Biochemist: The target is a DUF3224 domain-containing protein from a Pseudoalteromonas species, or possibly one domain of it. What is the site like?

The target sequence: MQLTGVYEIINWQETTEKQFDDGAKLSKAMVSLCYKGEIEGNSEVYYQLHYTEAGDVEFNGFEAVTGCFSGQQGKIVLMHSGRFKHGKAQSNFTVVQSDVDNIAVGDKGSFESTEGKKANYQITHN

The starting 68-residue minibinder: MTERERELAEVLAEIRRRRADFEEYFRRNYGYFIDEPPEDDNSMPANAYRNGVRWARRVLRERFGIEV

Co-folded model of the target and the binder:
């Protein structure tokens, strides 16, 4: 079983934590998202990011999603491992907290940015 | 083609690829008339682009003696 849809970034607040001499940096971001599709709701994402000197990014962090999950109201937490390369952001994530029946801890998913501030997401429940 | 000329061509190709990756971002967020993110855009794509520009200028200057 799979939940799919599109999310949109509503707000992105980022602070540089460490600047390296070669141009690479470490930063942290708080991001607000709006989910549509089989998930309808809102989330907050807490990322840490590493920018290479050439502008590739690896990021990880946790996302708290609140909303309807295929008709069931609840909350989940996702643990992200992602990157920004070739003009696209993508992440593989694992569910680490859930109070909805159709999503379990250990379930995996992903997102891939599509256009502007939007991304396609999927969560697979076995 | 010399080894140095081939190396420069590879760097220029990488710079072009990175620019092309960001062209869609600029078109969707700022329109055709902006070729770089505004200074107050602190999003991940804008920061990645700025790093890429600094990298390209440094590599061209330091390895090939080219000012841009």
């Amino acid at each position: 079983m799979q939940l799919t849809g599109v999310y949109e970034i509503i707000n992105w607040q980022e602070t540089t934590e460490k600047q390296f001499d070669d141009g690479a940096k470490l930063s942290k971001a708080m991001v607000s998202l709006c989910y549509k599709g089989e998930i309808e709701g809102n989330s907050e994402v807490y990322y840490q990011l590493h920018y290479t000197e050439a502008g590739d990014v690896e990021f990880n962090g946790f996302e708290a999603v609140t909303g309807c999950f295929s008709g069931q109201q609840g909350k989940i937490v996702l643990m992200h491992s992602g990157r920004f390369k070739h003009g696209k952001a993508q992440s593989n994530f694992t569910v680490v907290q859930s109070d909805v029946d159709n999503i379990a801890v250990g379930d995996k998913g992903s997102f891939e940015s599509t256009e502007g501030k939007k991304a396609n997401y999927q969560i697979t429940h076995n | 083609m010399t080894e140095r000329e081939r190396e420069l061509a590879e760097v220029l190709a990488e710079i072009r690829r990175r620019r092309a990756d960001f062209e869609e971002y600029f078109r969707r967020n700022y329109g055709y008339f902006i070729d770089e993110p505004p200074e107050d855009d602190n999003s991940m794509p804008a920061n990645a682009y700025r790093n890429g520009v600094r990298w390209a200028r440094r590599v061209l200057r330091e390895r090939f003696g080219i000012e841009v």

Structural biologist: It is a surface of strands bordered by loops, mixing aromatic, aliphatic and charged side chains. The binder meets it with two helices and the loop between them. Every structure and binding outcome here is computed rather than measured. The starting design is the current lead until a variant is predicted to beat it.

Biochemist: Is Arg28Ala + Met44Gln + Arg58Gln a gain-of-affinity combination?

Structural biologist: No, predicted affinity falls sharply, and no reliable complex emerges. Binder Met44 originally nestles among target Trp12, Leu49, Tyr51, Val57, Phe59 and Phe84, a greasy pocket that probably suits a polar amide poorly. But binder Arg58 also gives up its salt bridge to target Glu53, and Arg28 a glancing contact, so the blame cannot be assigned.

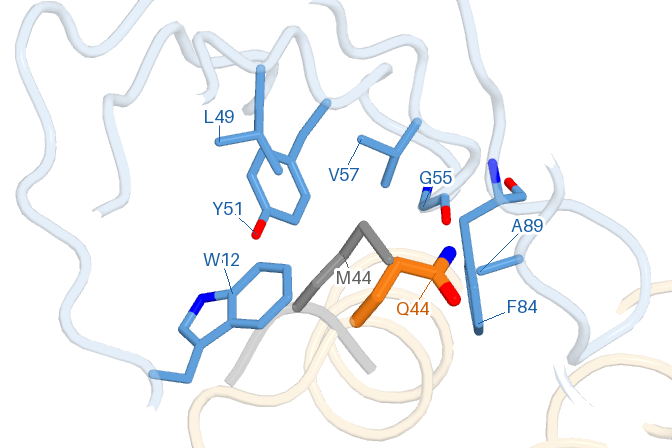
Met44Gln laid onto the earlier pose near target Trp12, Tyr51 and Phe84, with the old side chain gray, the new one orange and target residues blue. Each close-up shows one of several predicted models, with close polar atoms joined by dashes; the description keeps to bonds found in a majority of the models.

Biochemist: What's the binding outcome of Arg28Glu + Ser43Lys + Ala48Glu?

Structural biologist: A large predicted reduction, with no dependable pose. Binder Ala48 lies against target Tyr51, Gly55 and Phe84, where glutamate would plausibly bury a charge. The other two positions only graze the target, but none is changed alone.

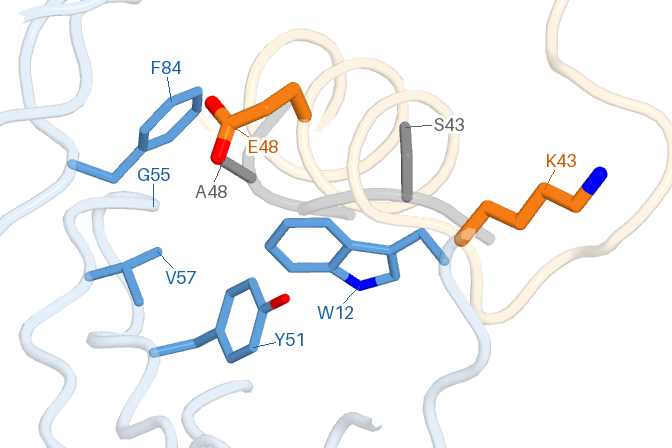
Ala48Glu and Ser43Lys beside target Trp12, Tyr51, Gly55 and Phe84.

Biochemist: Good or bad for binding: Met44Phe?

Structural biologist: Very bad, by prediction; the binder no longer docks convincingly. Phenylalanine is hydrophobic too, so I infer that the pocket needs methionine's slim, flexible shape as well as its greasiness.

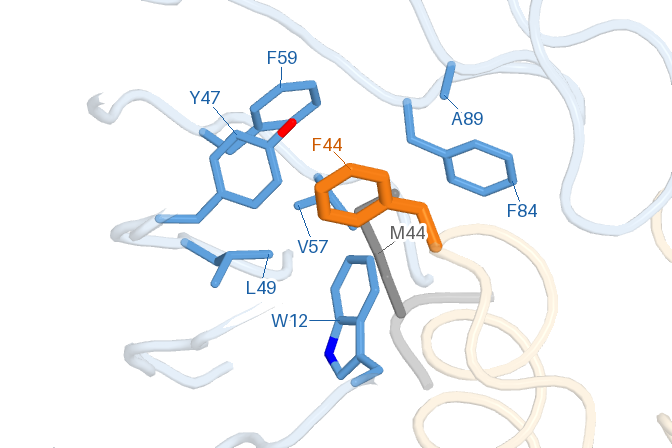
Met44Phe among target Trp12, Leu49, Val57, Phe59 and Phe84.

Biochemist: Tell me plainly whether Arg18Thr helps or harms.

Structural biologist: It harms predicted binding greatly, leaving the pose uncertain. Binder Arg18, on the first helix, forms a salt bridge with target Asp56 and a hydrogen bond to the backbone of target Ala54. Threonine is uncharged and probably too short to replace either.

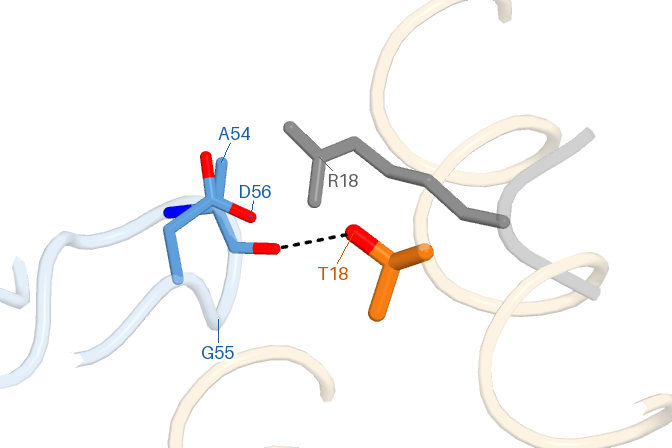
Arg18Thr near target Ala54, Gly55 and Asp56.

Biochemist: What verdict would you give Asn42Trp?

Structural biologist: Unfavourable; predicted binding goes down, and the placement becomes unreliable. Asn42, in the binder's loop, hydrogen-bonds to the backbone of target Glu14. A bulky indole may be unable to reproduce that small polar contact.

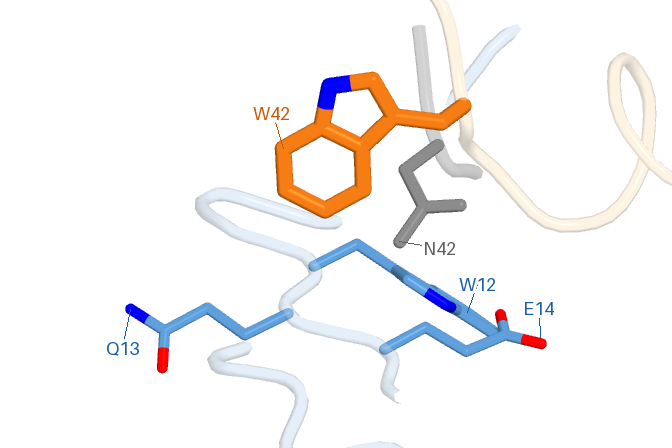
Asn42Trp beside target Trp12, Gln13 and Glu14.

Biochemist: Would Ser43Glu + Asn47Gln bind any differently from the current lead?

Structural biologist: Yes, much more strongly in the prediction, so this becomes the current lead. Binder Ser43 only brushes target Trp12, whereas Glu43 rests against it and forms a salt bridge with target Lys117. On the second helix, Gln47 keeps asparagine's contact with target Tyr51 and adds hydrogen bonds to target Glu14 and Lys25. Extra reach probably serves both, though their contributions cannot be separated. Binder Tyr25, Arg28 and Tyr30 also gain contacts, with target Phe84, Gly116 and Lys117 respectively.

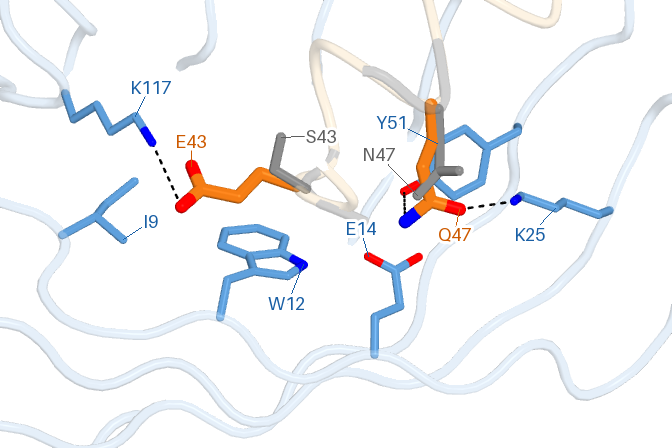
Asn47Gln and Ser43Glu with target Trp12, Glu14, Lys25, Tyr51 and Lys117.

Biochemist: Does Arg19Gln + Ala48Tyr + Asn51Gln gain affinity?

Structural biologist: No, predicted affinity drops steeply, and no trustworthy pose remains. Binder Arg19 has no lasting target contact, while Asn51 hydrogen-bonds to the backbone of target Gly23 and Thr52. I suspect tyrosine crowds the space around binder position 48, but this design cannot establish that.

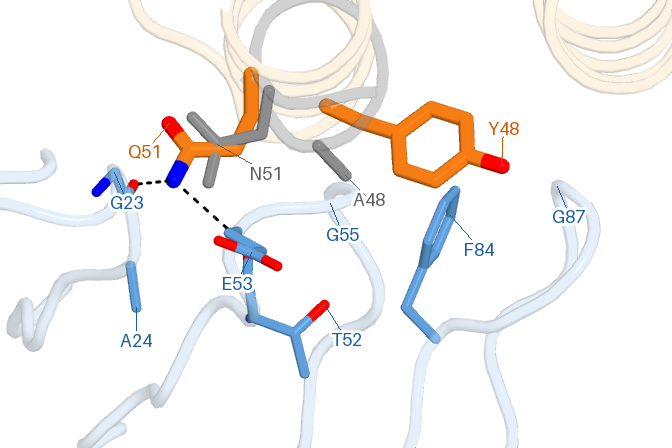
Asn51Gln and Ala48Tyr near target Gly23, Thr52, Gly55 and Phe84.

Biochemist: What's the outcome of Asp21Glu + Phe22Met + Arg58Ala?

Structural biologist: A predicted reduction. Binder Glu21 still meets target His86, and Met22 keeps target Phe84 but loses Gly55. Binder Ala58 forfeits both the salt bridge to target Glu53 and a hydrogen bond to the backbone of target Asp22. That looks the likeliest cost, though it is not isolated.

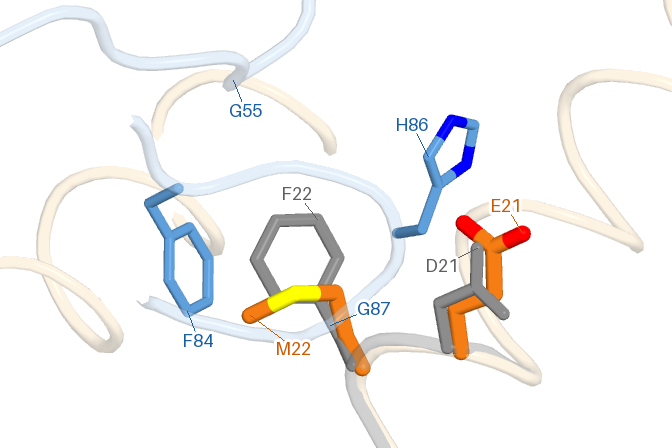
Asp21Glu and Phe22Met near target Gly55, Phe84 and His86.

Biochemist: Good or bad: Asn51Tyr?

Structural biologist: Decidedly bad for predicted binding. The ring trades asparagine's backbone hydrogen bonds for contact with target Lys25, Tyr51 and Glu53. Binder Arg54 picks up a hydrogen bond to target Gly23, but binder Ala48 loses touch with target Tyr51, suggesting that the bulky ring unseats the helix.

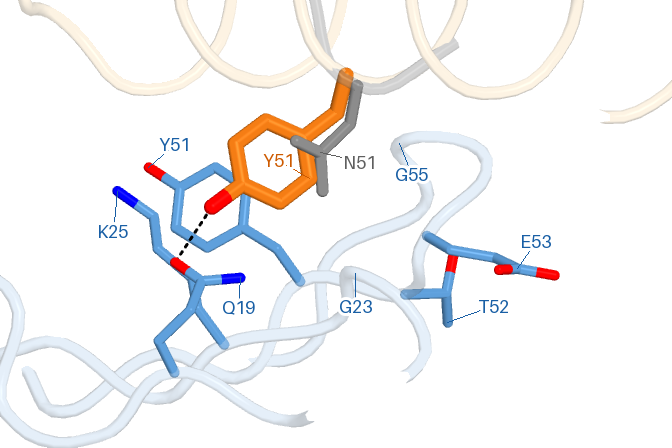
Asn51Tyr among target Gly23, Lys25, Tyr51, Thr52 and Glu53.

Biochemist: Does Gly52Tyr help or harm?

Structural biologist: It helps predicted binding and joins the current lead. The contacts don't explain why: either residue merely skims target Glu53, Ala54 and Gly55, and binder Arg18 loses its hydrogen bond to target Ala54. Replacing a flexible glycine might steady the second helix.

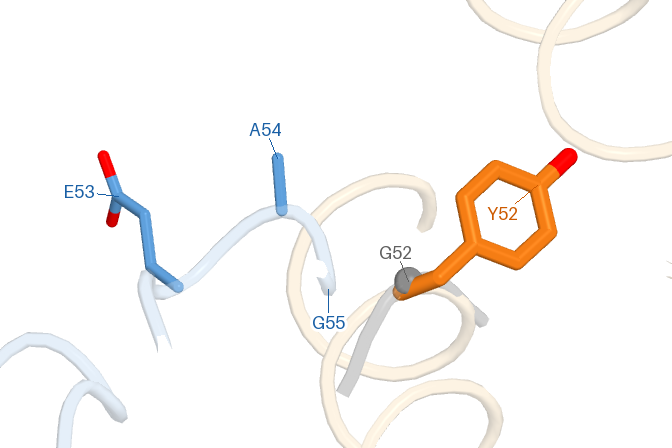
Gly52Tyr beside target Glu53, Ala54 and Gly55.

Biochemist: Your verdict on Asn29Gln?

Structural biologist: Neutral; predicted binding is flat, so the current lead stands. Binder Asn29 touches target Glu115 and hydrogen-bonds to the backbone of Gly116 and Lys117. Glutamine simply leans on target Gly116, and binder Tyr30 parts from target Lys117. These contacts seem dispensable.

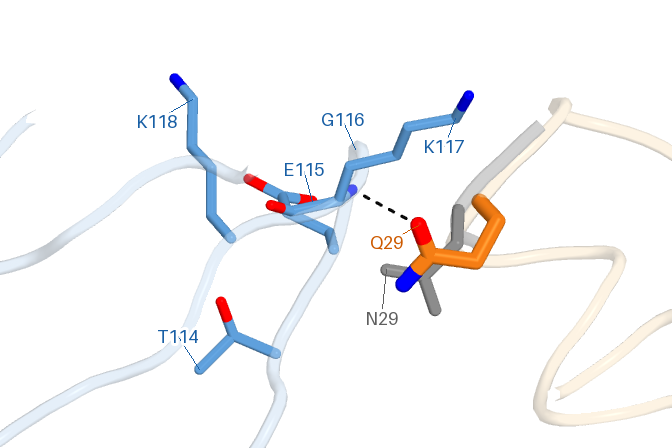
Asn29Gln alongside target Glu115, Gly116 and Lys117.

Biochemist: Would Pro45Asp change binding?

Structural biologist: No, essentially no change is predicted, and it is not kept. Aspartate touches target Phe84 as proline does, while binder Asn29 rearranges its hydrogen bonds and Arg18 regains contact with target Ala54. Both proline and aspartate suit the start of a helix, which may explain the tolerance.

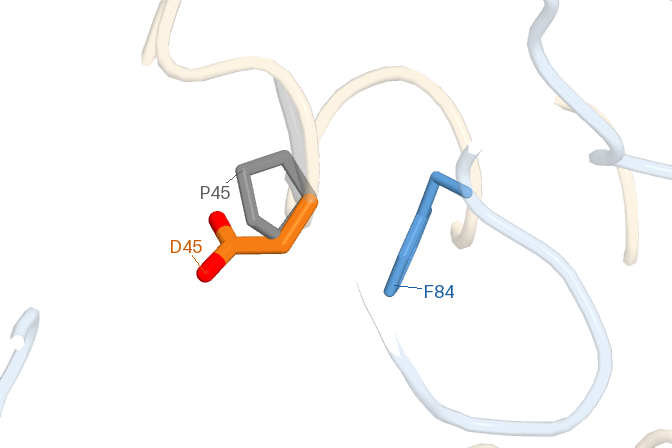
Pro45Asp next to target Phe84.

Biochemist: Is Ala48Leu a gain-of-affinity substitution?

Structural biologist: No, it greatly reduces predicted affinity, and the docking becomes uncertain. Even a hydrophobic replacement, made alone, fares badly against target Tyr51, Gly55 and Phe84. Together with the glutamate and tyrosine designs, that points to a lack of room.

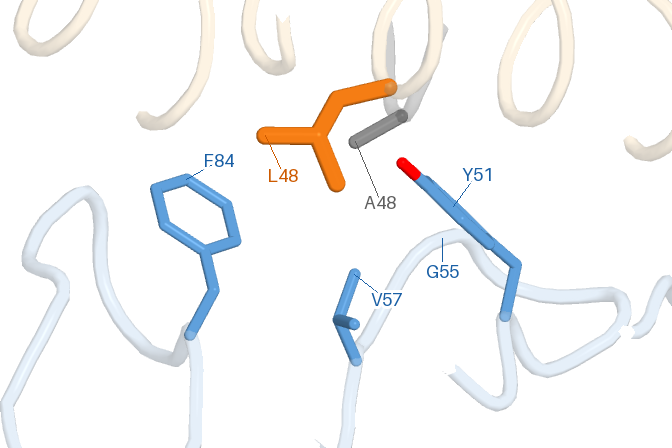
Ala48Leu facing target Tyr51, Gly55, Val57 and Phe84.

Biochemist: What comes of Asn29Gln + Asn51Leu?

Structural biologist: No meaningful predicted shift, so the current lead stays. Binder Gln29 behaves as before. Leu51 exchanges the backbone hydrogen bonds for contact with target Lys25 and Tyr51, while binder Gln47 loses a hydrogen bond to that tyrosine and Phe22 leaves target Gly55. So asparagine's bonds appear replaceable, and tyrosine's trouble here is more likely its bulk.

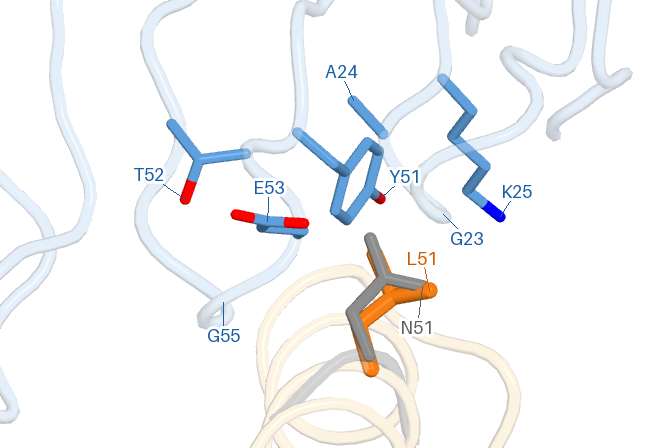
Asn51Leu near target Gly23, Lys25, Tyr51 and Thr52.

Biochemist: Good or bad: Arg18Val + Asp21Ile?

Structural biologist: Bad, by a wide predicted margin. Binder Ile21 still contacts target His86, but Val18 only grazes target Ala54, and the salt bridge to Asp56 is gone. Neighbouring contacts shuffle too. Given the threonine result, losing arginine is the probable cause, though isoleucine may contribute.

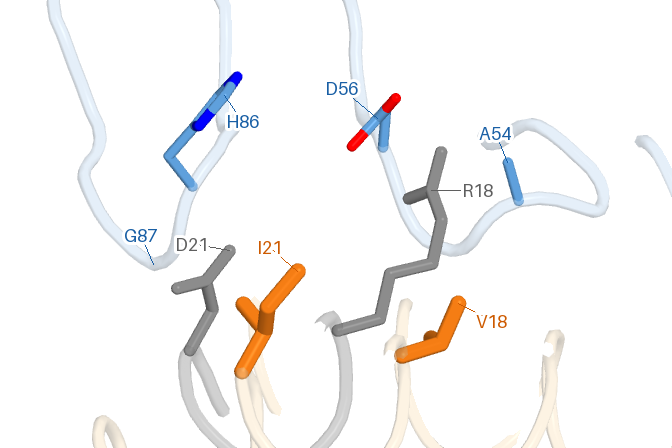
Asp21Ile and Arg18Val near target Ala54, Asp56 and His86.

Biochemist: Does Glu23Asp + Asn29Gln + Asn51Leu help or harm?

Structural biologist: It helps, according to the prediction, and all three mutations are kept. Binder Leu51 again lies against target Lys25 and Tyr51, while Gln29 just brushes target Gly116 and Lys117. That pair is predicted to be neutral by itself, so Glu23Asp makes the difference in this background. Yet neither residue at binder position 23 holds a target contact, so the interface doesn't explain the gain.

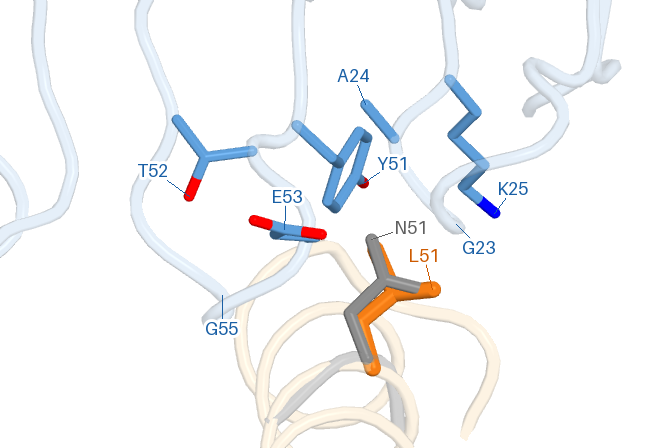
Asn51Leu with target Gly23, Lys25, Tyr51 and Thr52.

Biochemist: Which design is best overall?

Structural biologist: That last one, carrying Glu23Asp + Asn29Gln + Ser43Glu + Asn47Gln + Asn51Leu + Gly52Tyr. Its interface is confidently modelled, and it is predicted to bind far better than the start.

Its sequence: MTERERELAEVLAEIRRRRADFDEYFRRQYGYFIDEPPEDDNEMPAQAYRLYVRWARRVLRERFGIEV

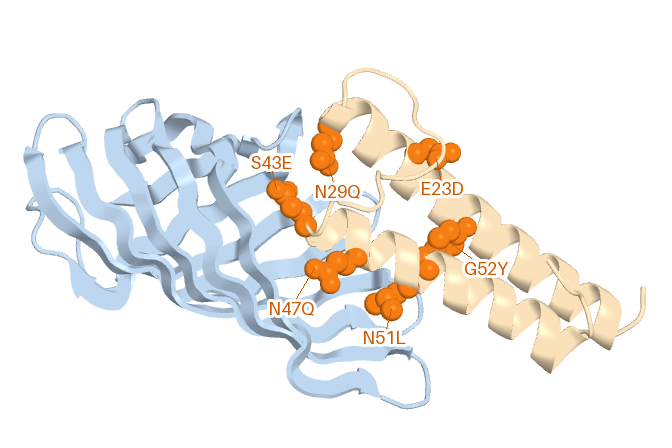
The whole final complex, with the target pale blue, the binder pale orange and side chains that differ from the start as orange spheres.

Biochemist: So what does this target want from a binder?

Structural biologist: The predictions favour a close-fitting hydrophobic centre: flexible methionine at binder position 44 in the target's pocket, and small alanine at 48. Binder Phe22 and Tyr25 add aromatic contact with target Phe84.

Around that centre they favour long polar side chains: binder Arg18 for target Asp56, Glu43 for Lys117 together with Gln47 for Glu14 and Lys25, and probably Arg58 for Glu53. Binder position 51 accepts asparagine or leucine, and 29 and 45 tolerate the changes tried. Binder Tyr52 and Asp23 are favoured for reasons the contacts leave open.

They argue against enlarging binder Ala48, replacing Arg18 with a short uncharged residue, or putting bulky aromatic rings at positions 42, 44 or 51.